Q: What is the methionine that sits on a target helix, beside the binder's first and third helices?

A: It is part of the binding site on an aromatic-ring-hydroxylating dioxygenase from Actinomycetes, possibly one domain of the enzyme. The binder is a 63-residue minibinder. All structures and outcomes here are computed predictions, not measurements.

Q: These are the starting sequences.

Target: MPASTSSISSARQIENLIARYSHLVDEGDFAEFGALFENAEFVSGEVSLRGGKAIEDLISSMLVVHDDGTLRTRHITTNILIEVNEDDDSAEARSYYNILQAVPGLLPLQMVAGGRYRDRFERREGTWSFARREVTIDFTGDTRYHLKTPQDA

Binder: VSKRERYVEYLERFIEKLAKNIGKDDPAFKFLKAFLKKAKKNKDDEDDKKLRKVLRLLSGFLW

Computed backbone of the complex, before any changes:
């Protein structure tokens, strides 16, 4: 049975990929965020976007970057179910996300969105990566300080 | 510029970025573009509800 070349389990590596998504977007590191999806689909509803550069270009053009260089968000991913198929070099995950934001003087700390991720992963040459992330939005709050609108430009 | 016009312009930029990757002939893109063109010209309460729903669905890329 093939094994990972890493010292950590496949499931842990997948958890780290899920966590990296949240760290990179919250920090405003859109180039590295896009790179997570270099060979992956990013899906919302009936629409998909493939490739790291396309994803980087979309999020950098549509999201508010605050004066500290970040989104001032916390993407919190919970209820993570991971199923690894080591023989097929594939994995799936399902999780909840809840996104908090606070903007001093403008937005009190609150949940600004919540929903679900449905993920696929693949292992190539011993390295796990995203193959697909599907985002479902279940709840939204005050998105004015996250979504770049004409009044923000 | 009204709030409605701002929503439509935001969505137009959104689908323009998507079109660079998925292609302008994709049926979902064609549908959204036609809807936004109609909604930009005509004020309609049902279209306003649909505009917010479209923004919510597309903004999944932003969460």
């Amino acid at each position: 049975m093939p094994a990972s070349t890493s010292s950590i389990s496949s499931a842990r590596q997948i958890e780290n990929l899920i966590a990296r998504y949240s760290h990179l977007v919250d920090e405003g590191d859109f180039a590295e965020f896009g790179a997570l999806f270099e060979n992956a689909e990013f899906v919302s509803g009936e629409v998909s976007l493939r490739g790291g550069k396309a994803i980087e270009d979309l999020i950098s053009s549509m999201l508010v970057v605050h004066d500290d260089g970040t989104l001032r968000t916390r993407h919190i991913t919970t209820n993570i179910l991971i199923e690894v198929n080591e023989d097929d070099d594939s994995a799936e995950a399902r999780s909840y996300y809840n996104i908090l934001q606070a903007v001093p003087g403008l937005l009190p700390l609150q949940m600004v969105a919540g929903g679900r991720y449905r993920d696929r992963f693949e292992r190539r040459e011993g390295t796990w990566s995203f193959a697909r992330r599907e985002v479902t939005i279940d709840f939204t709050g005050d998105t004015r300080y996250h979504l770049k609108t004409p009044q923000d430009a | 510029v009204s709030k409605r016009e701002r929503y439509v312009e935001y969505l137009e930029r959104f689908i323009e970025k998507l079109a660079k990757n998925i292609g302008k002939d994709d049926p979902a893109f064609k549908f959204l573009k036609a809807f936004l063109k109609k909604a930009k010209k005509n004020k309609d309460d049902e279209d306003d509800k649909k505009l917010r729903k479209v923004l919510r669905l597309l903004s999944g890329f932003l969460w």

What's the likely effect of mutating the binder's phenylalanine 14 to valine?

A: Likely a gain in binding. In the first helix, Phe14 lies against the target's Leu58 and Met62, while valine touches only Met62. The binder's Asn21 gains a hydrogen bond to the target's Asp57, so the smaller side chain may let the helix settle differently. Val14 is carried forward.

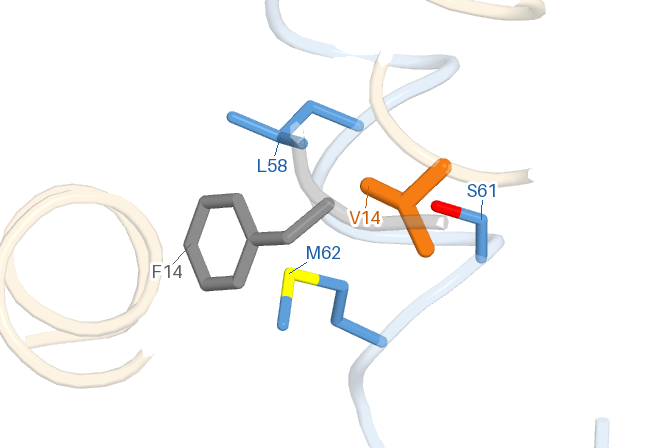
Phenylalanine 14 to valine near the target's Leu58 and Met62, with the old side chain gray, the new one orange and target residues blue. Throughout, dashed lines are the polar contacts of just the one model drawn; the description keeps to bonds found in a majority of the models.

Q: Should tyrosine 10 to tryptophan bind worse than the best design so far?

A: Yes, it is predicted to bind worse. Tyr10 rests on the target's Pro150 and Ala153. Tryptophan keeps Pro150, reaches Met62, Lys148 and Thr149, and hydrogen-bonds to the Lys148 backbone. These added contacts don't explain the loss. Tyr10 stays.

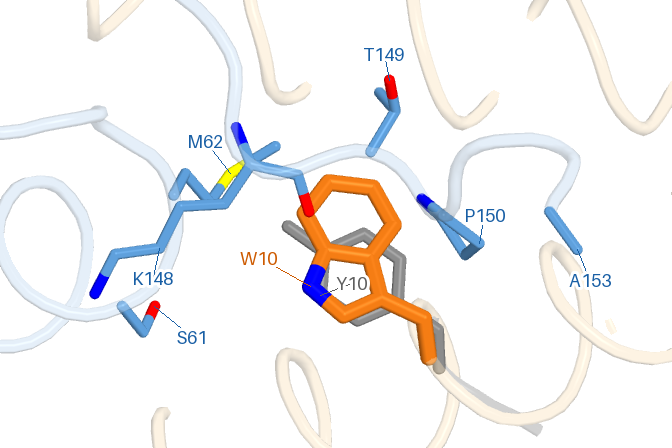
Tyrosine 10 to tryptophan, with the target's Met62, Lys148, Thr149 and Pro150.

Q: Is tryptophan 63 to methionine better, worse or the same?

A: Better, by prediction. This last binder residue lies against the target's Tyr97, Ile99, Ala113 and Ile137. Methionine keeps those contacts, and its backbone still hydrogen-bonds to the target's His75 and Tyr117, though the bond to Tyr21 and some peripheral contacts go. A flexible hydrophobic chain may fit this pocket more easily than a rigid double ring. Met63 is kept.

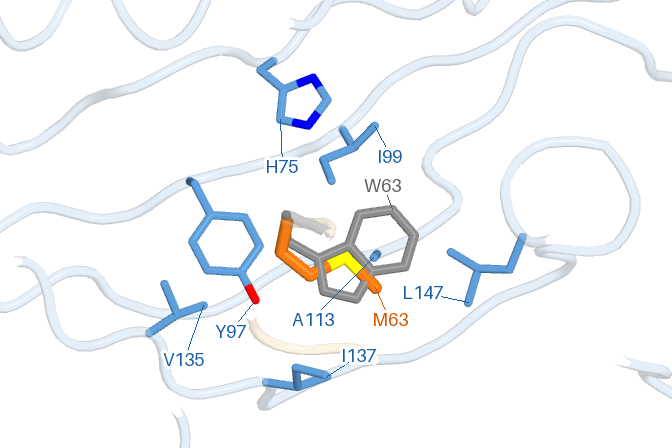
Tryptophan 63 to methionine among the target's His75, Tyr97, Ile99, Ala113 and Ile137.

Q: What should come of lysine 3 to leucine together with leucine 57 to threonine?

A: Likely a gain. Leu3 gives up a salt bridge to the target's Asp152 and lies along Pro150, Gln151 and Asp152. In the third helix, Thr57 retains the backbone hydrogen bond to the target's Ser44 and the contact with Val47, but leaves Gly45. Neither mutation can be credited alone, and both are kept.

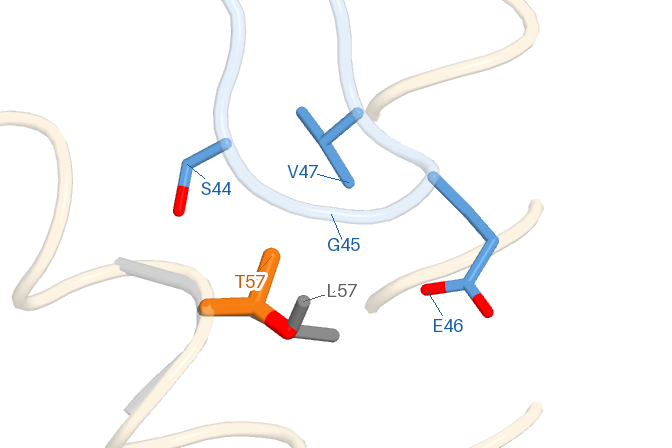
Leucine 57 to threonine beside the target's Ser44, Gly45 and Val47.

Q: Should the binder's leucine 58 to isoleucine weaken binding?

A: Yes, the predicted loss is large. Both side chains touch the target's Met62, but the binder's Phe31 loses the target's Glu46 and Val47, and the binder's Lys53 loses its salt bridge to Glu46. Isoleucine branches close to the backbone, which may disturb how the binder's helices fit together. Leucine stays.

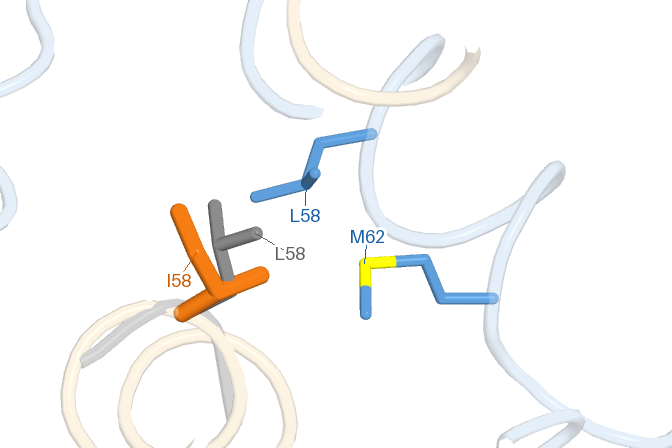
Leucine 58 to isoleucine, with the target's Leu58 and Met62.

Q: Does leucine 32 to glutamate come out better, worse or the same?

A: Far worse in the prediction. Leu32, in the second helix, covers the target's Val47. Glutamate hardly reaches it, and the neighboring binder residue Phe31 loses it too. A charged group is probably a poor partner for this hydrophobic spot. Leu32 stays.

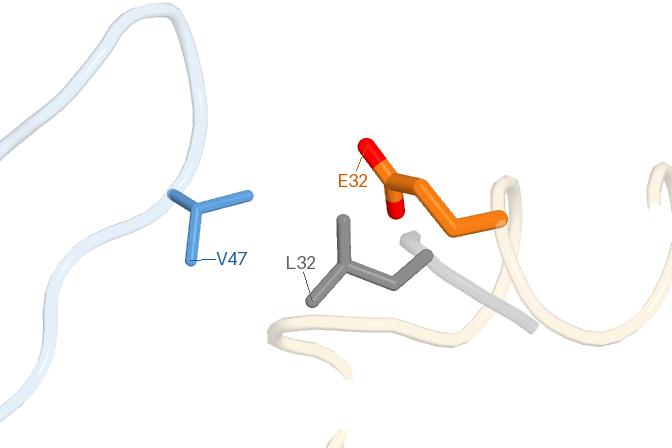
Leucine 32 to glutamate next to the target's Val47.

Q: What's the likely effect of leucine 55 to arginine with threonine 57 to histidine?

A: Likely a loss. Leu55 grazes the target's Thr149, whereas arginine finds no lasting partner. His57 keeps the target's Ser44 and Val47 and adds Gly45 and Glu46, including a hydrogen bond to the Glu46 backbone. However, the salt bridge from the binder's Lys53 to Glu46 disappears. Either mutation could be responsible, and neither is kept.

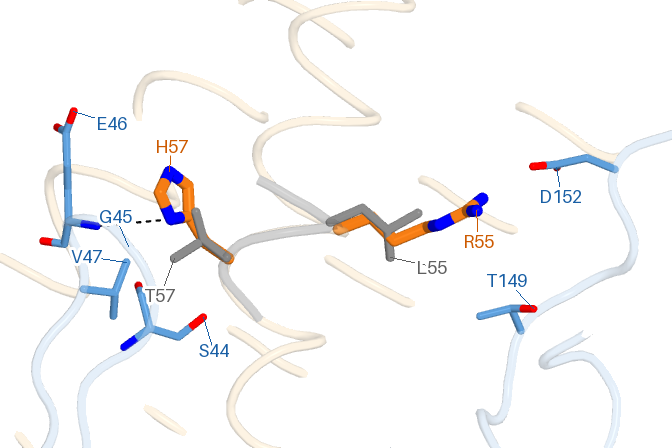
Threonine 57 to histidine and leucine 55 to arginine, with the target's Ser44, Glu46, Val47 and Thr149.

Q: Should alanine 28 to phenylalanine bind worse than the best design so far?

A: Yes, weaker binding is expected. Ala28, in the second helix, only brushes the target's Val47, Ser48 and Leu49. The ring rests on Val47, but the binder's Leu18 loses the target's Leu49, and the binder's Phe31 loses Glu46. The extra bulk may displace its neighbors. Ala28 stays.

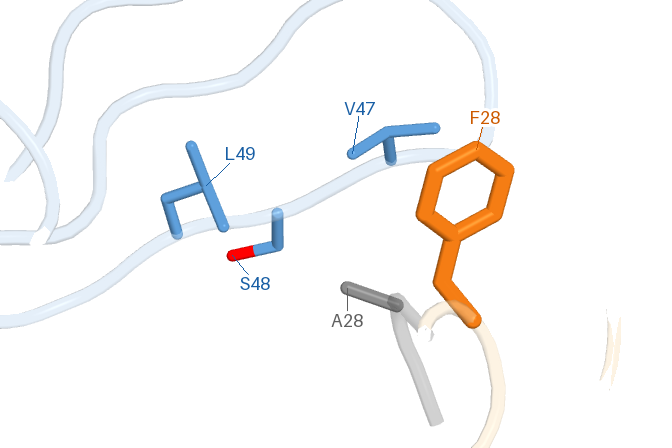
Alanine 28 to phenylalanine beside the target's Val47, Ser48 and Leu49.

Q: Is aspartate 26 to serine better, worse or the same?

A: Predicted to be far worse. Neither residue makes a stable contact with the target, so the contacts offer no explanation. Asp26 lies in the loop before the second helix and might help stabilize that helix's start. It stays.

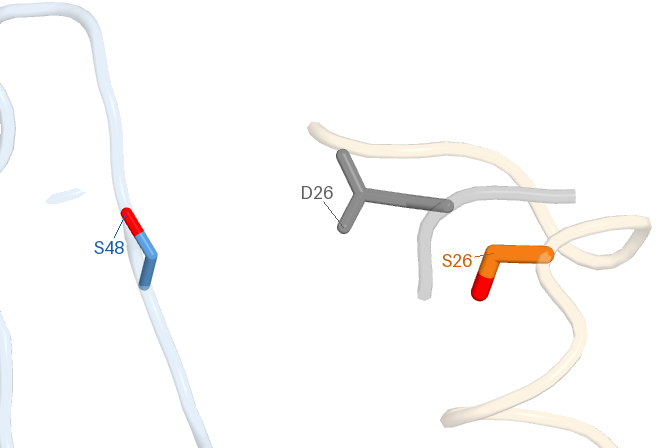
Aspartate 26 to serine, with the target's Ser48.

Q: What's likely from alanine 28 to phenylalanine, lysine 40 to glutamate and leucine 62 to alanine combined?

A: Likely a loss. Phe28 now reaches the target's Val47, Leu49 and Leu58, and position 40 stays clear of the target. Ala62 keeps the target's Leu63 and a backbone hydrogen bond to His146, but gives up Ile59, Met62 and Leu147. Uncovering that hydrophobic patch plausibly hurts, though Phe28 is already unfavorable alone. None is kept.

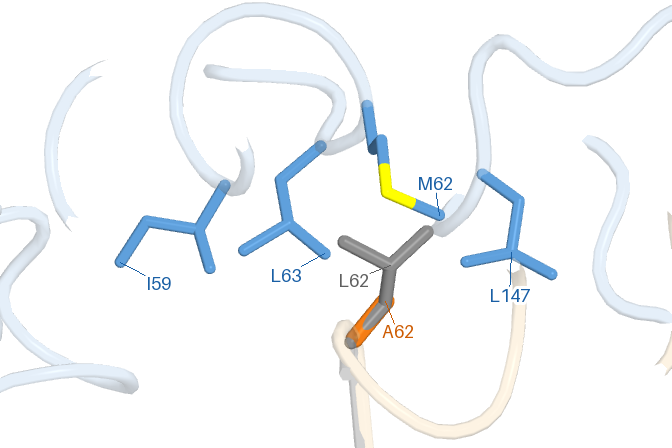
Leucine 62 to alanine among the target's Ile59, Met62, Leu63 and Leu147.

Q: Should lysine 41 to arginine, arginine 56 to histidine and serine 59 to histidine together weaken binding?

A: No, this design should bind better. Position 41 has no regular target contact either way. His56 still leans on the target's Ile137, without arginine's hydrogen bond to that backbone. His59 rests on the target's Leu147, which serine only skims, and the binder's Met63 now touches it too. Covering Leu147 may help, but no mutation is isolated. All three are carried forward.

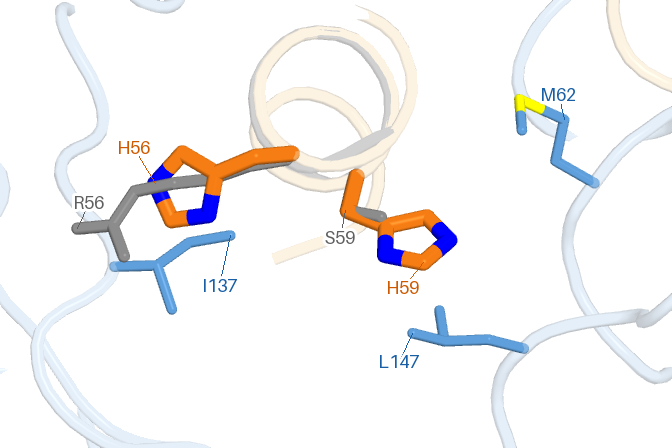
Arginine 56 to histidine and serine 59 to histidine, with the target's Ile137 and Leu147.

Q: Is tyrosine 7 to glutamine better, worse or the same?

A: About the same, as modelled. Both residues lie against the target's Pro150, and glutamine adds a hydrogen bond to its backbone. This spot appears to accept either a ring or a polar chain. Tyr7 stays.

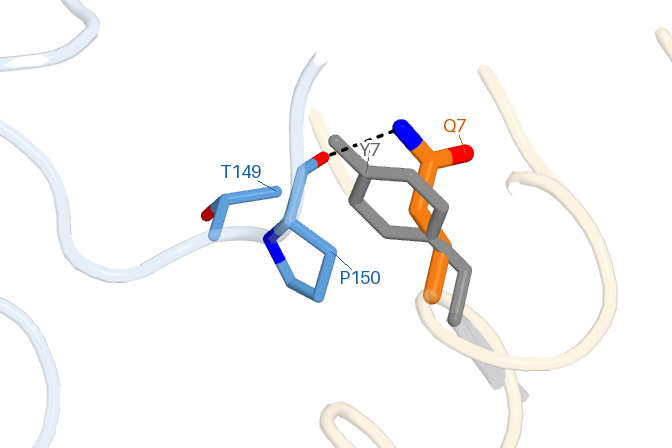
Tyrosine 7 to glutamine beside the target's Thr149 and Pro150.

Q: What's the likely effect of lysine 17 to valine, leucine 32 to valine and the binder's leucine 58 to histidine?

A: Likely a large loss, and the binder can no longer be placed reliably on the target. Beforehand, Lys17 grazes the target's Ser61, Leu32 covers Val47 and the binder's Leu58 meets Met62. Replacing those two leucines may undo hydrophobic packing, but the new contacts are unknown and the cause can't be singled out. All three are dropped.

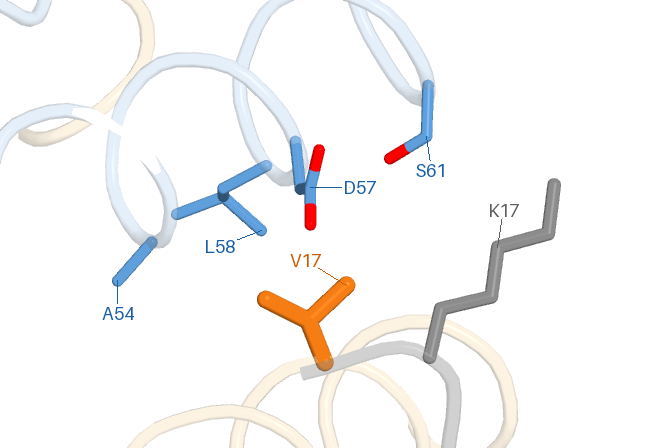
Lysine 17 to valine, with the target's Asp57, Leu58 and Ser61.

Q: Should tyrosine 10 to glycine, lysine 17 to isoleucine and phenylalanine 61 to leucine together bind worse?

A: Yes, far worse by prediction, and the binder shifts on the target. Gly10 loses the target's Pro150 and scarcely meets Met62. Ile17 moves onto the target's Asp57 and Leu58. Leu61 keeps the target's Phe42, Val43, Ser44 and Leu58, but not Val47 or Leu49. Losing two aromatic rings may loosen the fit, and glycine may weaken the helix, though these effects aren't separable. None is kept.

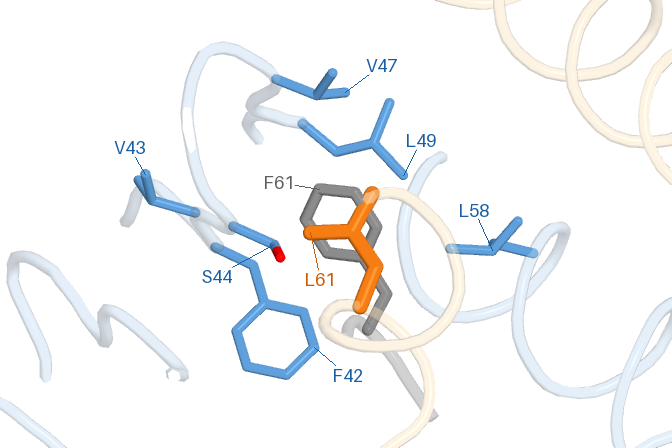
Phenylalanine 61 to leucine among the target's Phe42, Val43, Ser44, Val47, Leu49 and Leu58.

Q: Is leucine 18 to valine better, worse or the same?

A: Far worse, as computed. Leu18 reaches from the first helix to the target's Leu49, whereas valine touches the target's Leu58. The salt bridge from the binder's Lys53 to Glu46 also goes. Valine is probably too short to cover Leu49, so Leu18 stays.

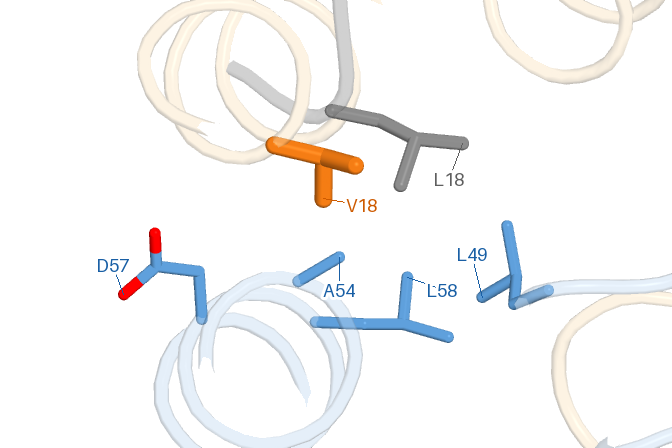
Leucine 18 to valine near the target's Leu49 and Leu58.

Q: What should asparagine 21 to serine do?

A: Likely weaken binding. Serine keeps the hydrogen bond to the target's Asp57 and the contact with Ala54, but loses the target's Lys53. Asparagine's extra length seems to matter along with its polarity. Asn21 stays.

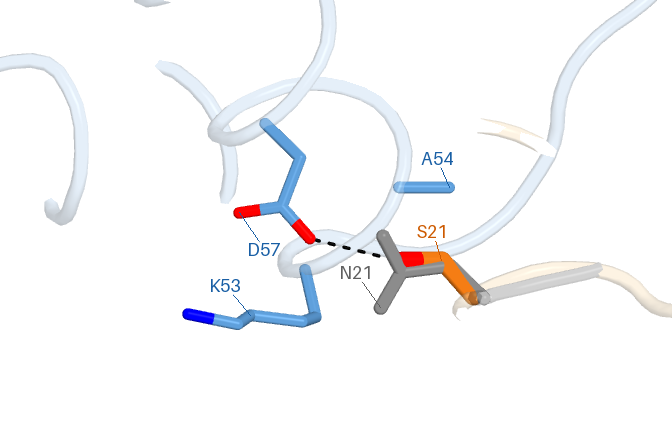
Asparagine 21 to serine, with the target's Lys53, Ala54 and Asp57.

Q: Should alanine 28 to phenylalanine with asparagine 42 to aspartate bind worse than the best design so far?

A: Yes, it is expected to. Loop position 42 holds no target contact before or after. Phe28 sits on the target's Val47, and again the binder's Leu18 loses Leu49 and its Phe31 loses Glu46. This resembles Phe28 alone, suggesting the same crowding. Neither is kept.

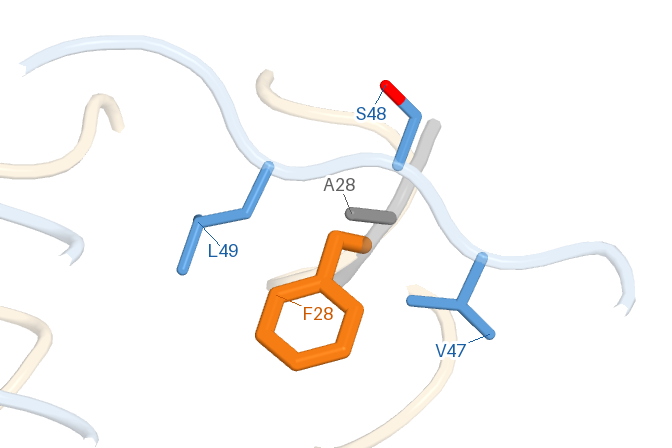
Alanine 28 to phenylalanine, with the target's Val47, Ser48 and Leu49.

Q: Which design is best overall?

A: The one carrying Leu3, Val14, Arg41, His56, Thr57, His59 and Met63. It is predicted to bind far better than the start, and its interface is modelled with confidence.

Its sequence is: VSLRERYVEYLERVIEKLAKNIGKDDPAFKFLKAFLKKAKRNKDDEDDKKLRKVLHTLHGFLM

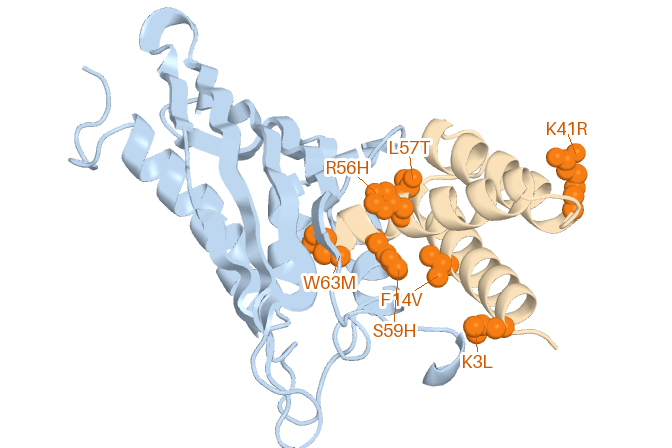
The whole final complex, with the target pale blue, the binder pale orange and side chains that differ from the start as orange spheres.

Q: What does this target want from a binder?

A: The predictions favor well-fitted hydrophobic side chains. The binder's Phe61, Leu18 and Leu32 cover the target's strand around Val47 and Leu49. The binder's Tyr10, Val14, Leu58 and Leu62 surround the target's Met62, and a flexible methionine at binder position 63 suits the pocket by the target's Tyr97 and Ile99. Phe61 and Leu62 are changed only alongside other mutations, so their individual worth is less certain.

Among polar contacts, the favored design pairs its Asn21 with the target's Asp57 and its Lys53 with Glu46, and makes backbone hydrogen bonds from positions 57, 62 and 63.

In the binder, the predictions disfavor larger rings at 10, 14, 28 and 63, glutamate at 32, shorter side chains at 18 and 21, isoleucine at 58, and serine in place of Asp26, even though that residue has no stable target contact.